Student: The target is N-acylneuraminate-9-phosphatase from Obtectomera, possibly just one domain of it: MWHREDYLLGLITNGPSRAQWQKVDRLGLRKYFDCVLVSGDFPWEKPDQNIFLEACKILNVEPRMCIMVGDKLETDIKGGKEAELGGTVWIPFQKDMESSDLPDFTIDKVTELPEVLPNSPKLKRPAHTSGINC

The starting nanobody, numbered sequentially along its chain, is: QVQLVESGGALVQPGGSLRLSCAASGFTSPDYRSRWYRQAPGKEREWVAGMYYSDGYASYEDSVKGRFTISRDDARNTVYLQMNSLKPEDTAVYYCNVISRGSYWGQGTQVTVSS

Co-folded model of the target and the binder:
Amino acid sequence: MWHREDYLLGLITNGPSRAQWQKVDRLGLRKYFDCVLVSGDFPWEKPDQNIFLEACKILNVEPRMCIMVGDKLETDIKGGKEAELGGTVWIPFQKDMESSDLPDFTIDKVTELPEVLPNSPKLKRPAHTSGINC
Amino acid sequence: QVQLVESGGALVQPGGSLRLSCAASGFTSPDYRSRWYRQAPGKEREWVAGMYYSDGYASYEDSVKGRFTISRDDARNTVYLQMNSLKPEDTAVYYCNVISRGSYWGQGTQVTVSS
Repeated sequence: MWHREDYLLGLITNGPSRAQWQKVDRLGLRKYFDCVLVSGDFPWEKPDQNIFLEACKILNVEPRMCIMVGDKLETDIKGGKEAELGGTVWIPFQKDMESSDLPDFTIDKVTELPEVLPNSPKLKRPAHTSGINC
Repeated sequence: QVQLVESGGALVQPGGSLRLSCAASGFTSPDYRSRWYRQAPGKEREWVAGMYYSDGYASYEDSVKGRFTISRDDARNTVYLQMNSLKPEDTAVYYCNVISRGSYWGQGTQVTVSS
């Protein structure tokens, strides 16, 4: 598991507001993420770039300093690319899925994510977030 | 100028109570959530409690459930942590965190539980 103190983490999940919040709360996820966006609360859902940009606004981070991690090419990876996030990491749901050139990185398990992130556990986006103009 | 200032930390005996305060000033955006963290000497900072402002949802680390209560006074822009039935393992520096178009931290307040 990553050292959470070194990164700001957002969860973006598509679904109707009530059902998705019940799932989030049943799984106890609010404490693990700095922000949680349920698409039913917004005019947009993945892959619309605006829901990714909204997470960046809540955390006050530059999109180019963010990494999108997801298992769905057509929503998570496509949306992260269109929002011009700094990177996209695909974790295929099934191991026998065909490869894709769309993501910047492909890994098999979330535990492999540190291998594709910056090596400093303190510096996911700290200095760039606080001092970078748009 | 955004500022968070914690207060209320003290030396107390086991079984005692304290109320920590986190006074916020200079925020120009609506609050999204607030949290309390703590860090004991030689340990990593750990989450203690959190509150979402939109629905008032409060949650707690298992070791403090039933003993600690997070709350907010909107008129004073202040977040509280009521700590009851304090134990020596609650000894730490307690930090306030607020998400409001950005993540902001206070300087911390020392809580020491010792007989």

Tutor: All structures and binding effects here are computed estimates, untested by experiment.

Student: What does Y32→G/Y52→S do to the nanobody? Y32, in CDR1, rests against target C35 and I58 and hydrogen-bonds to the backbone of V36. Y52, in CDR2, lies against target R30.

Tutor: Predicted binding is greatly reduced, with no reliable placement on the target. Losing both rings probably leaves gaps, though their effects can't be separated. The starting design remains our reference.

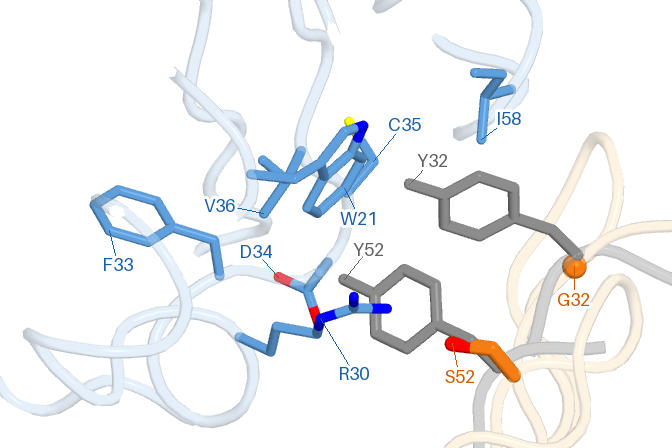
Y32→G/Y52→S overlaid on the reference pose near target R30, C35, V36 and I58, with old side chains gray, new ones orange and target residues blue. The close-ups each come from a single predicted structure, whose polar contacts are dashed; only those that persist from model to model count as bonds in the text.

Student: And Y52→H/R101→G? In CDR3, R101 leans on target K57 and shares a backbone hydrogen bond with I58.

Tutor: The pair is computed to be strongly unfavorable, and the binding mode becomes uncertain. Histidine may cover target R30 poorly, or glycine may loosen the loop.

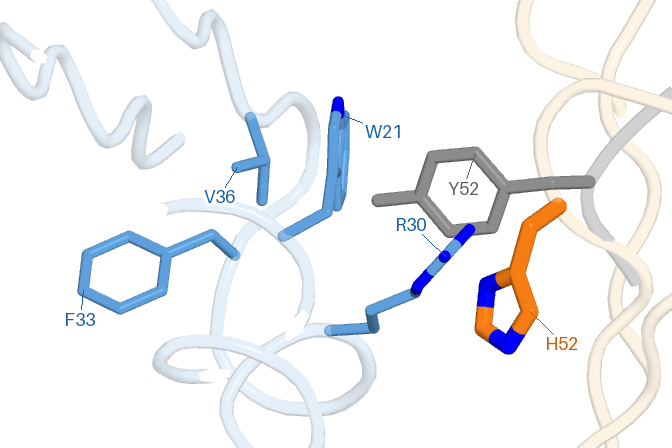
Y52→H overlaid on the reference pose near target W21, R30, F33 and V36.

Student: CDR3's S103 only grazes target L8 and L59. How does S103→V fare?

Tutor: Predicted binding is improved, making this the new reference. V103 settles against target L8, and binder I99 gains contact with target D34 and L59. Valine probably suits these leucines better than a polar hydroxyl does.

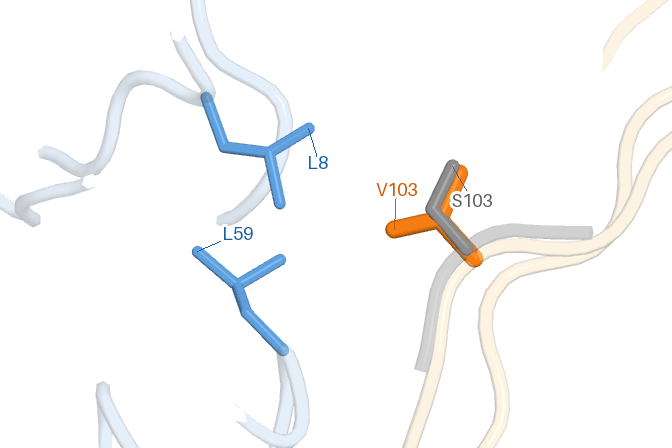
S103→V beside target L8 and L59.

Student: What about Y57→F/I99→K? CDR2's Y57 touches target D25 and R30, while I99 sits against target D34, I58 and L59.

Tutor: Predicted binding is much weaker, without a dependable pose. Lysine may put a charge against the target's hydrophobic I58 and L59, although the lost tyrosine hydroxyl could also matter.

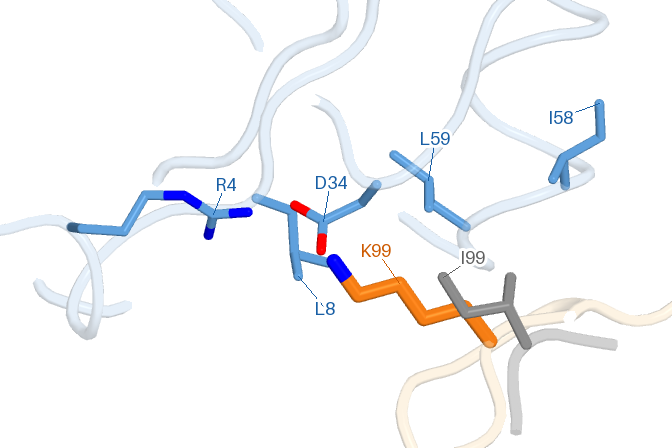
I99→K overlaid on the reference pose near target D34, I58 and L59.

Student: Suppose we make R33→Q/I99→W, where CDR1's R33 hydrogen-bonds to the target backbone at R30 and F33?

Tutor: That is predicted to be very harmful, and no clear binding mode emerges. Glutamine may fall short of those backbone groups, and tryptophan may crowd the space isoleucine fills. Either could be responsible.

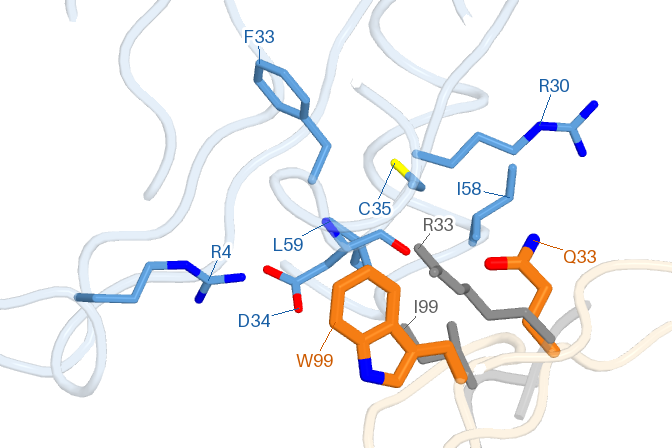
R33→Q/I99→W overlaid on the reference pose near target R30, F33, I58 and L59.

Student: What happens with Y52→S alone, at the contact with target R30?

Tutor: Predicted binding is sharply reduced, and the nanobody has no convincing position. This isolates Y52: a hydroxyl alone isn't enough, suggesting that the large ring's reach and surface matter.

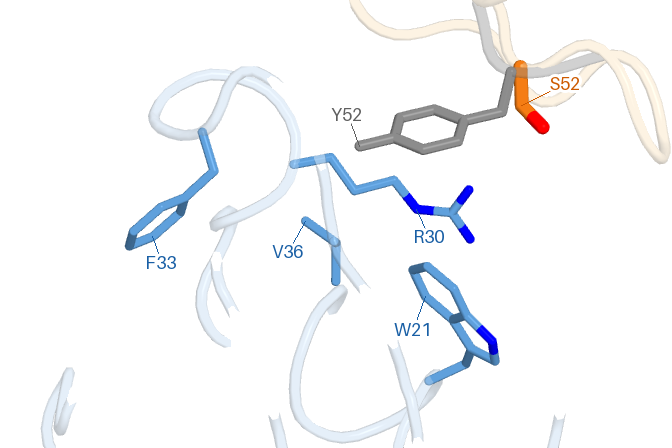
Y52→S overlaid on the reference pose near target W21, R30, F33 and V36.

Student: And Y52→E/D55→Q? Both CDR2 residues meet target R30, D55 through a salt bridge.

Tutor: This mutant is computed to be highly unfavorable, with an uncertain pose. Moving the negative charge to position 52 apparently can't replace the ring and the original salt bridge together.

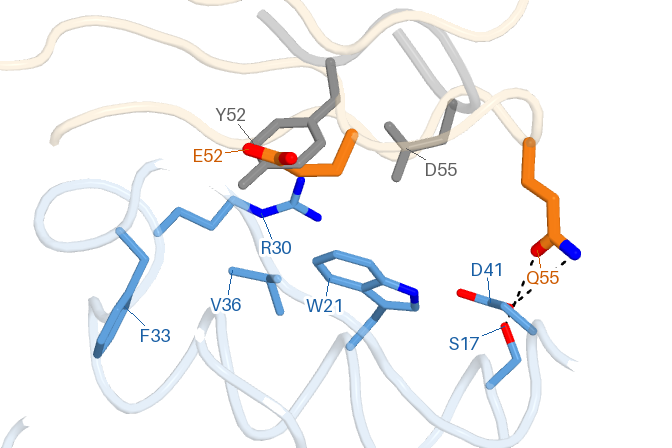
Y52→E/D55→Q near target W21, R30, F33 and V36.

Student: Neither D31 in CDR1 nor S54 in CDR2 touches the target consistently. What comes of D31→I/S54→R?

Tutor: Predicted binding is stronger, so both enter the reference. R54 lies against target W21 and D41 and forms a salt bridge with D41, while I31 has no lasting contact. Arginine's length and charge offer the likelier explanation, but neither substitution is examined alone.

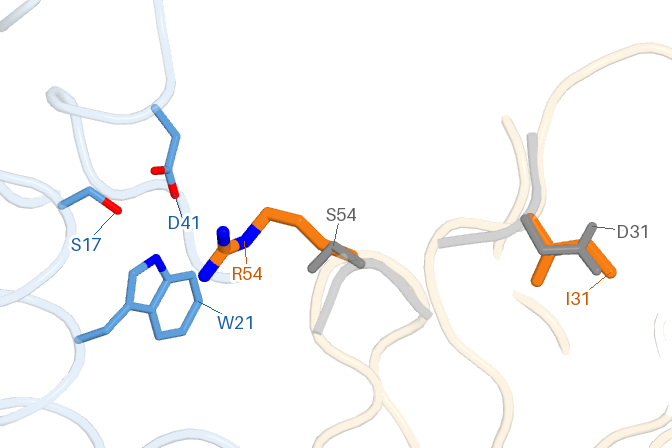
D31→I/S54→R with target S17, W21 and D41.

Student: How about R33→H/R35→F in CDR1? R33 now hydrogen-bonds to the target backbone at R30, F33 and D34, and R35 forms a salt bridge with target D34.

Tutor: Together they are predicted to be severely harmful, leaving no trustworthy pose. Phenylalanine can't make a salt bridge, and histidine, like glutamine, may lack arginine's reach. Their shares are unknown.

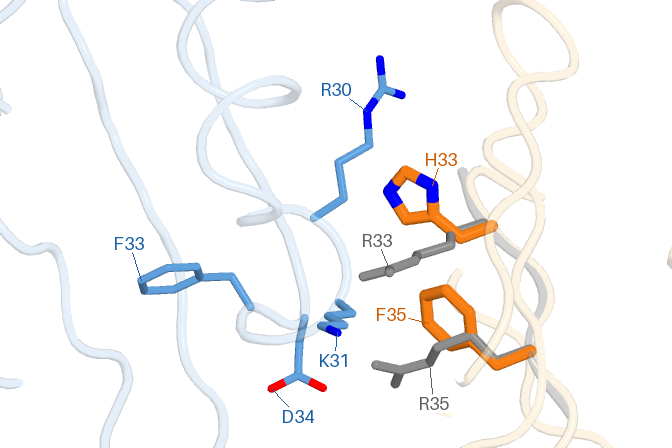
R33→H/R35→F overlaid on the reference pose near target R30, K31, F33 and D34.

Student: What does Y57→I/R101→G give? Y57 contacts target D25 and R30, and R101's steady contact here is its backbone bond to target I58.

Tutor: The combination is computed to be favorable and becomes the reference. I57 still touches target R30, and G101 keeps the backbone bond, which needs no side chain. Binder Y52 gains a hydrogen bond to target R30's backbone and contact with V36, perhaps because it has more room to settle.

Neither substitution earns the credit alone, but tolerance of glycine here casts suspicion on histidine in Y52→H/R101→G.

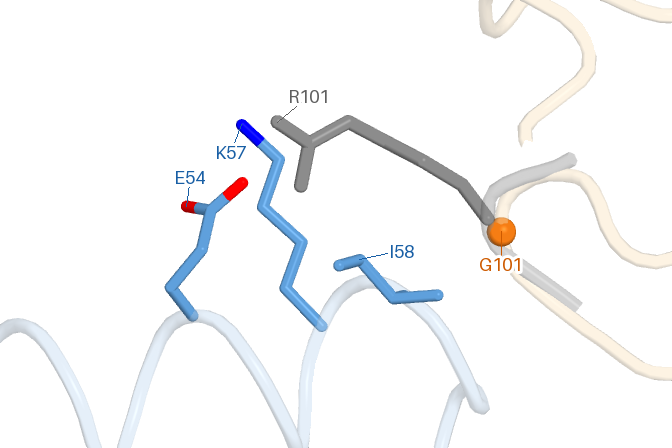
R101→G beside target E54, K57 and I58.

Student: And Y53→S, at a CDR2 position with no persistent target contact?

Tutor: Predicted binding is essentially unchanged, and the reference keeps Y53. Serine makes no steady contact either, so this ring seems dispensable, unlike its neighbor Y52.

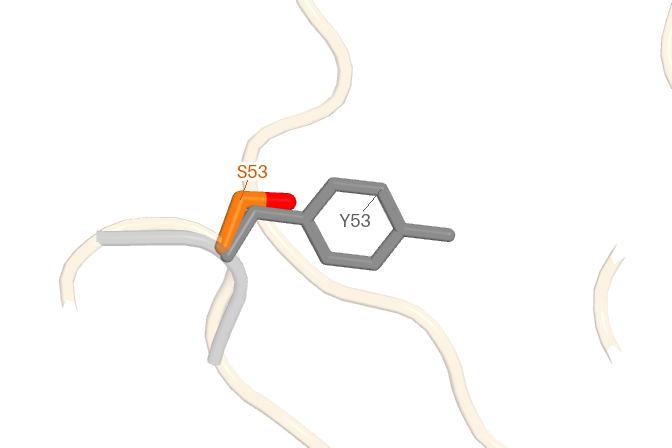
Y53→S, with no target residue close enough to draw.

Student: What about D55→S/S59→V in CDR2? D55 has its salt bridge with target R30, which S59 only brushes.

Tutor: Predicted binding is far weaker, and the placement is unreliable. As with glutamine at 55, the charge partner for target R30 is gone. That is a plausible cause, though both mutants carry another substitution.

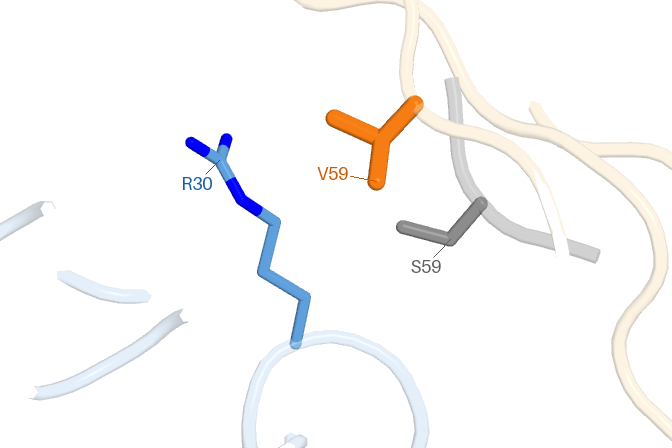
S59→V beside target R30.

Student: G101 and G102 both make backbone hydrogen bonds to target I58. How does G101→L/G102→S turn out?

Tutor: It is computed to be very unfavorable, with no well-defined pose. Since position 101 accommodates arginine in earlier references, bulk there is an incomplete explanation. Position 102 may need glycine's flexibility, but that is unproven.

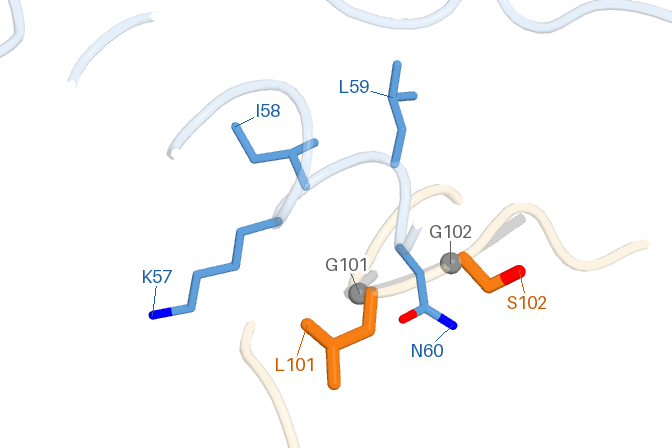
G101→L/G102→S beside target K57, I58, L59 and N60.

Student: And Y52→L/G101→D? Y52 now touches target R30 and V36 and bonds to R30's backbone, while G101 bonds to target I58.

Tutor: Predicted binding is greatly reduced, and the binding mode is unresolved. Leucine offers neither a ring nor a hydroxyl, and aspartate might also disturb CDR3.

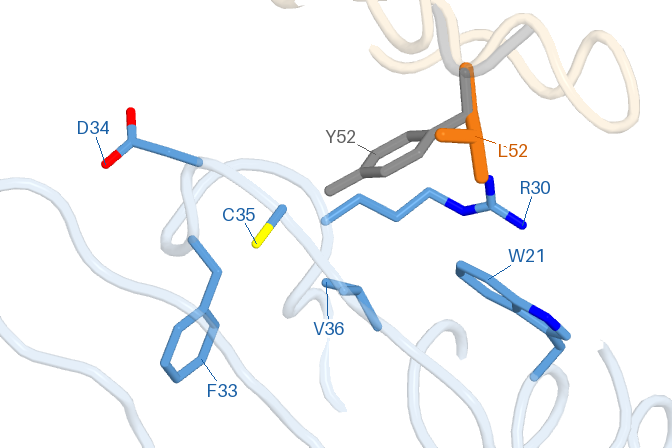
Y52→L overlaid on the reference pose near target W21, R30, F33 and V36.

Student: What about Y52→H/G101→L, at those same contacts?

Tutor: This is predicted to be strongly harmful, again without a credible pose. Histidine is aromatic but shorter than tyrosine, so it may miss the target backbone. Leucine could contribute too.

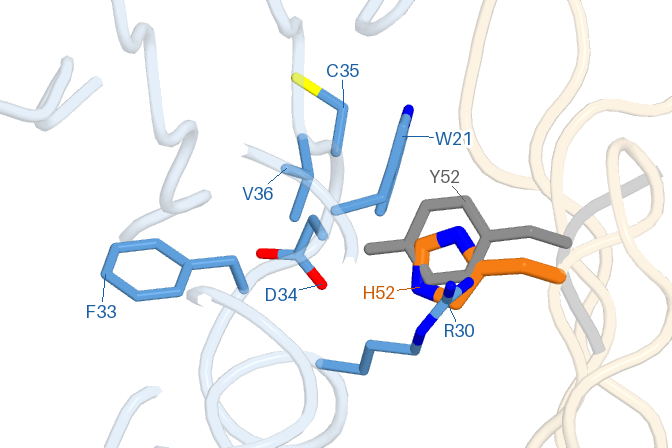
Y52→H near target W21, R30, F33 and V36.

Student: Which design comes out best overall?

Tutor: The one carrying D31→I/S54→R/Y57→I/R101→G/S103→V. Its predicted binding is much stronger than the starting design's, with moderate confidence in the modeled interface.

Its sequence is: QVQLVESGGALVQPGGSLRLSCAASGFTSPIYRSRWYRQAPGKEREWVAGMYYRDGIASYEDSVKGRFTISRDDARNTVYLQMNSLKPEDTAVYYCNVISGGVYWGQGTQVTVSS

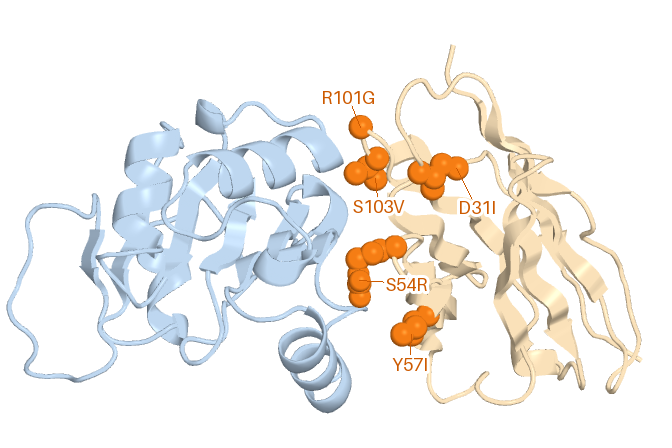
The final complex, with the target pale blue, the binder pale orange and side chains that differ from the start as orange spheres.

Student: So what does this target want from a binder?

Tutor: Around target R30, the predictions favor tyrosine at binder position 52, a negative charge at 55 and isoleucine at 57. They favor arginines at binder positions 33, 35 and 54, meeting the target's backbone, D34 and the W21–D41 patch, respectively.

Hydrophobic contact comes from binder Y32 on target C35 and I58, binder I99 on target I58 and L59, and binder V103 on target L8. Framework W47 rests on target K31, though it is never varied. Binder glycines 101 and 102 hold target I58 through their backbones.

The predictions argue most directly against shrinking binder Y52. With less certainty, because the evidence comes from paired substitutions, they also discourage removing Y32, neutralizing R33, R35 or D55, putting charge or extra bulk at 99, and replacing both CDR3 glycines.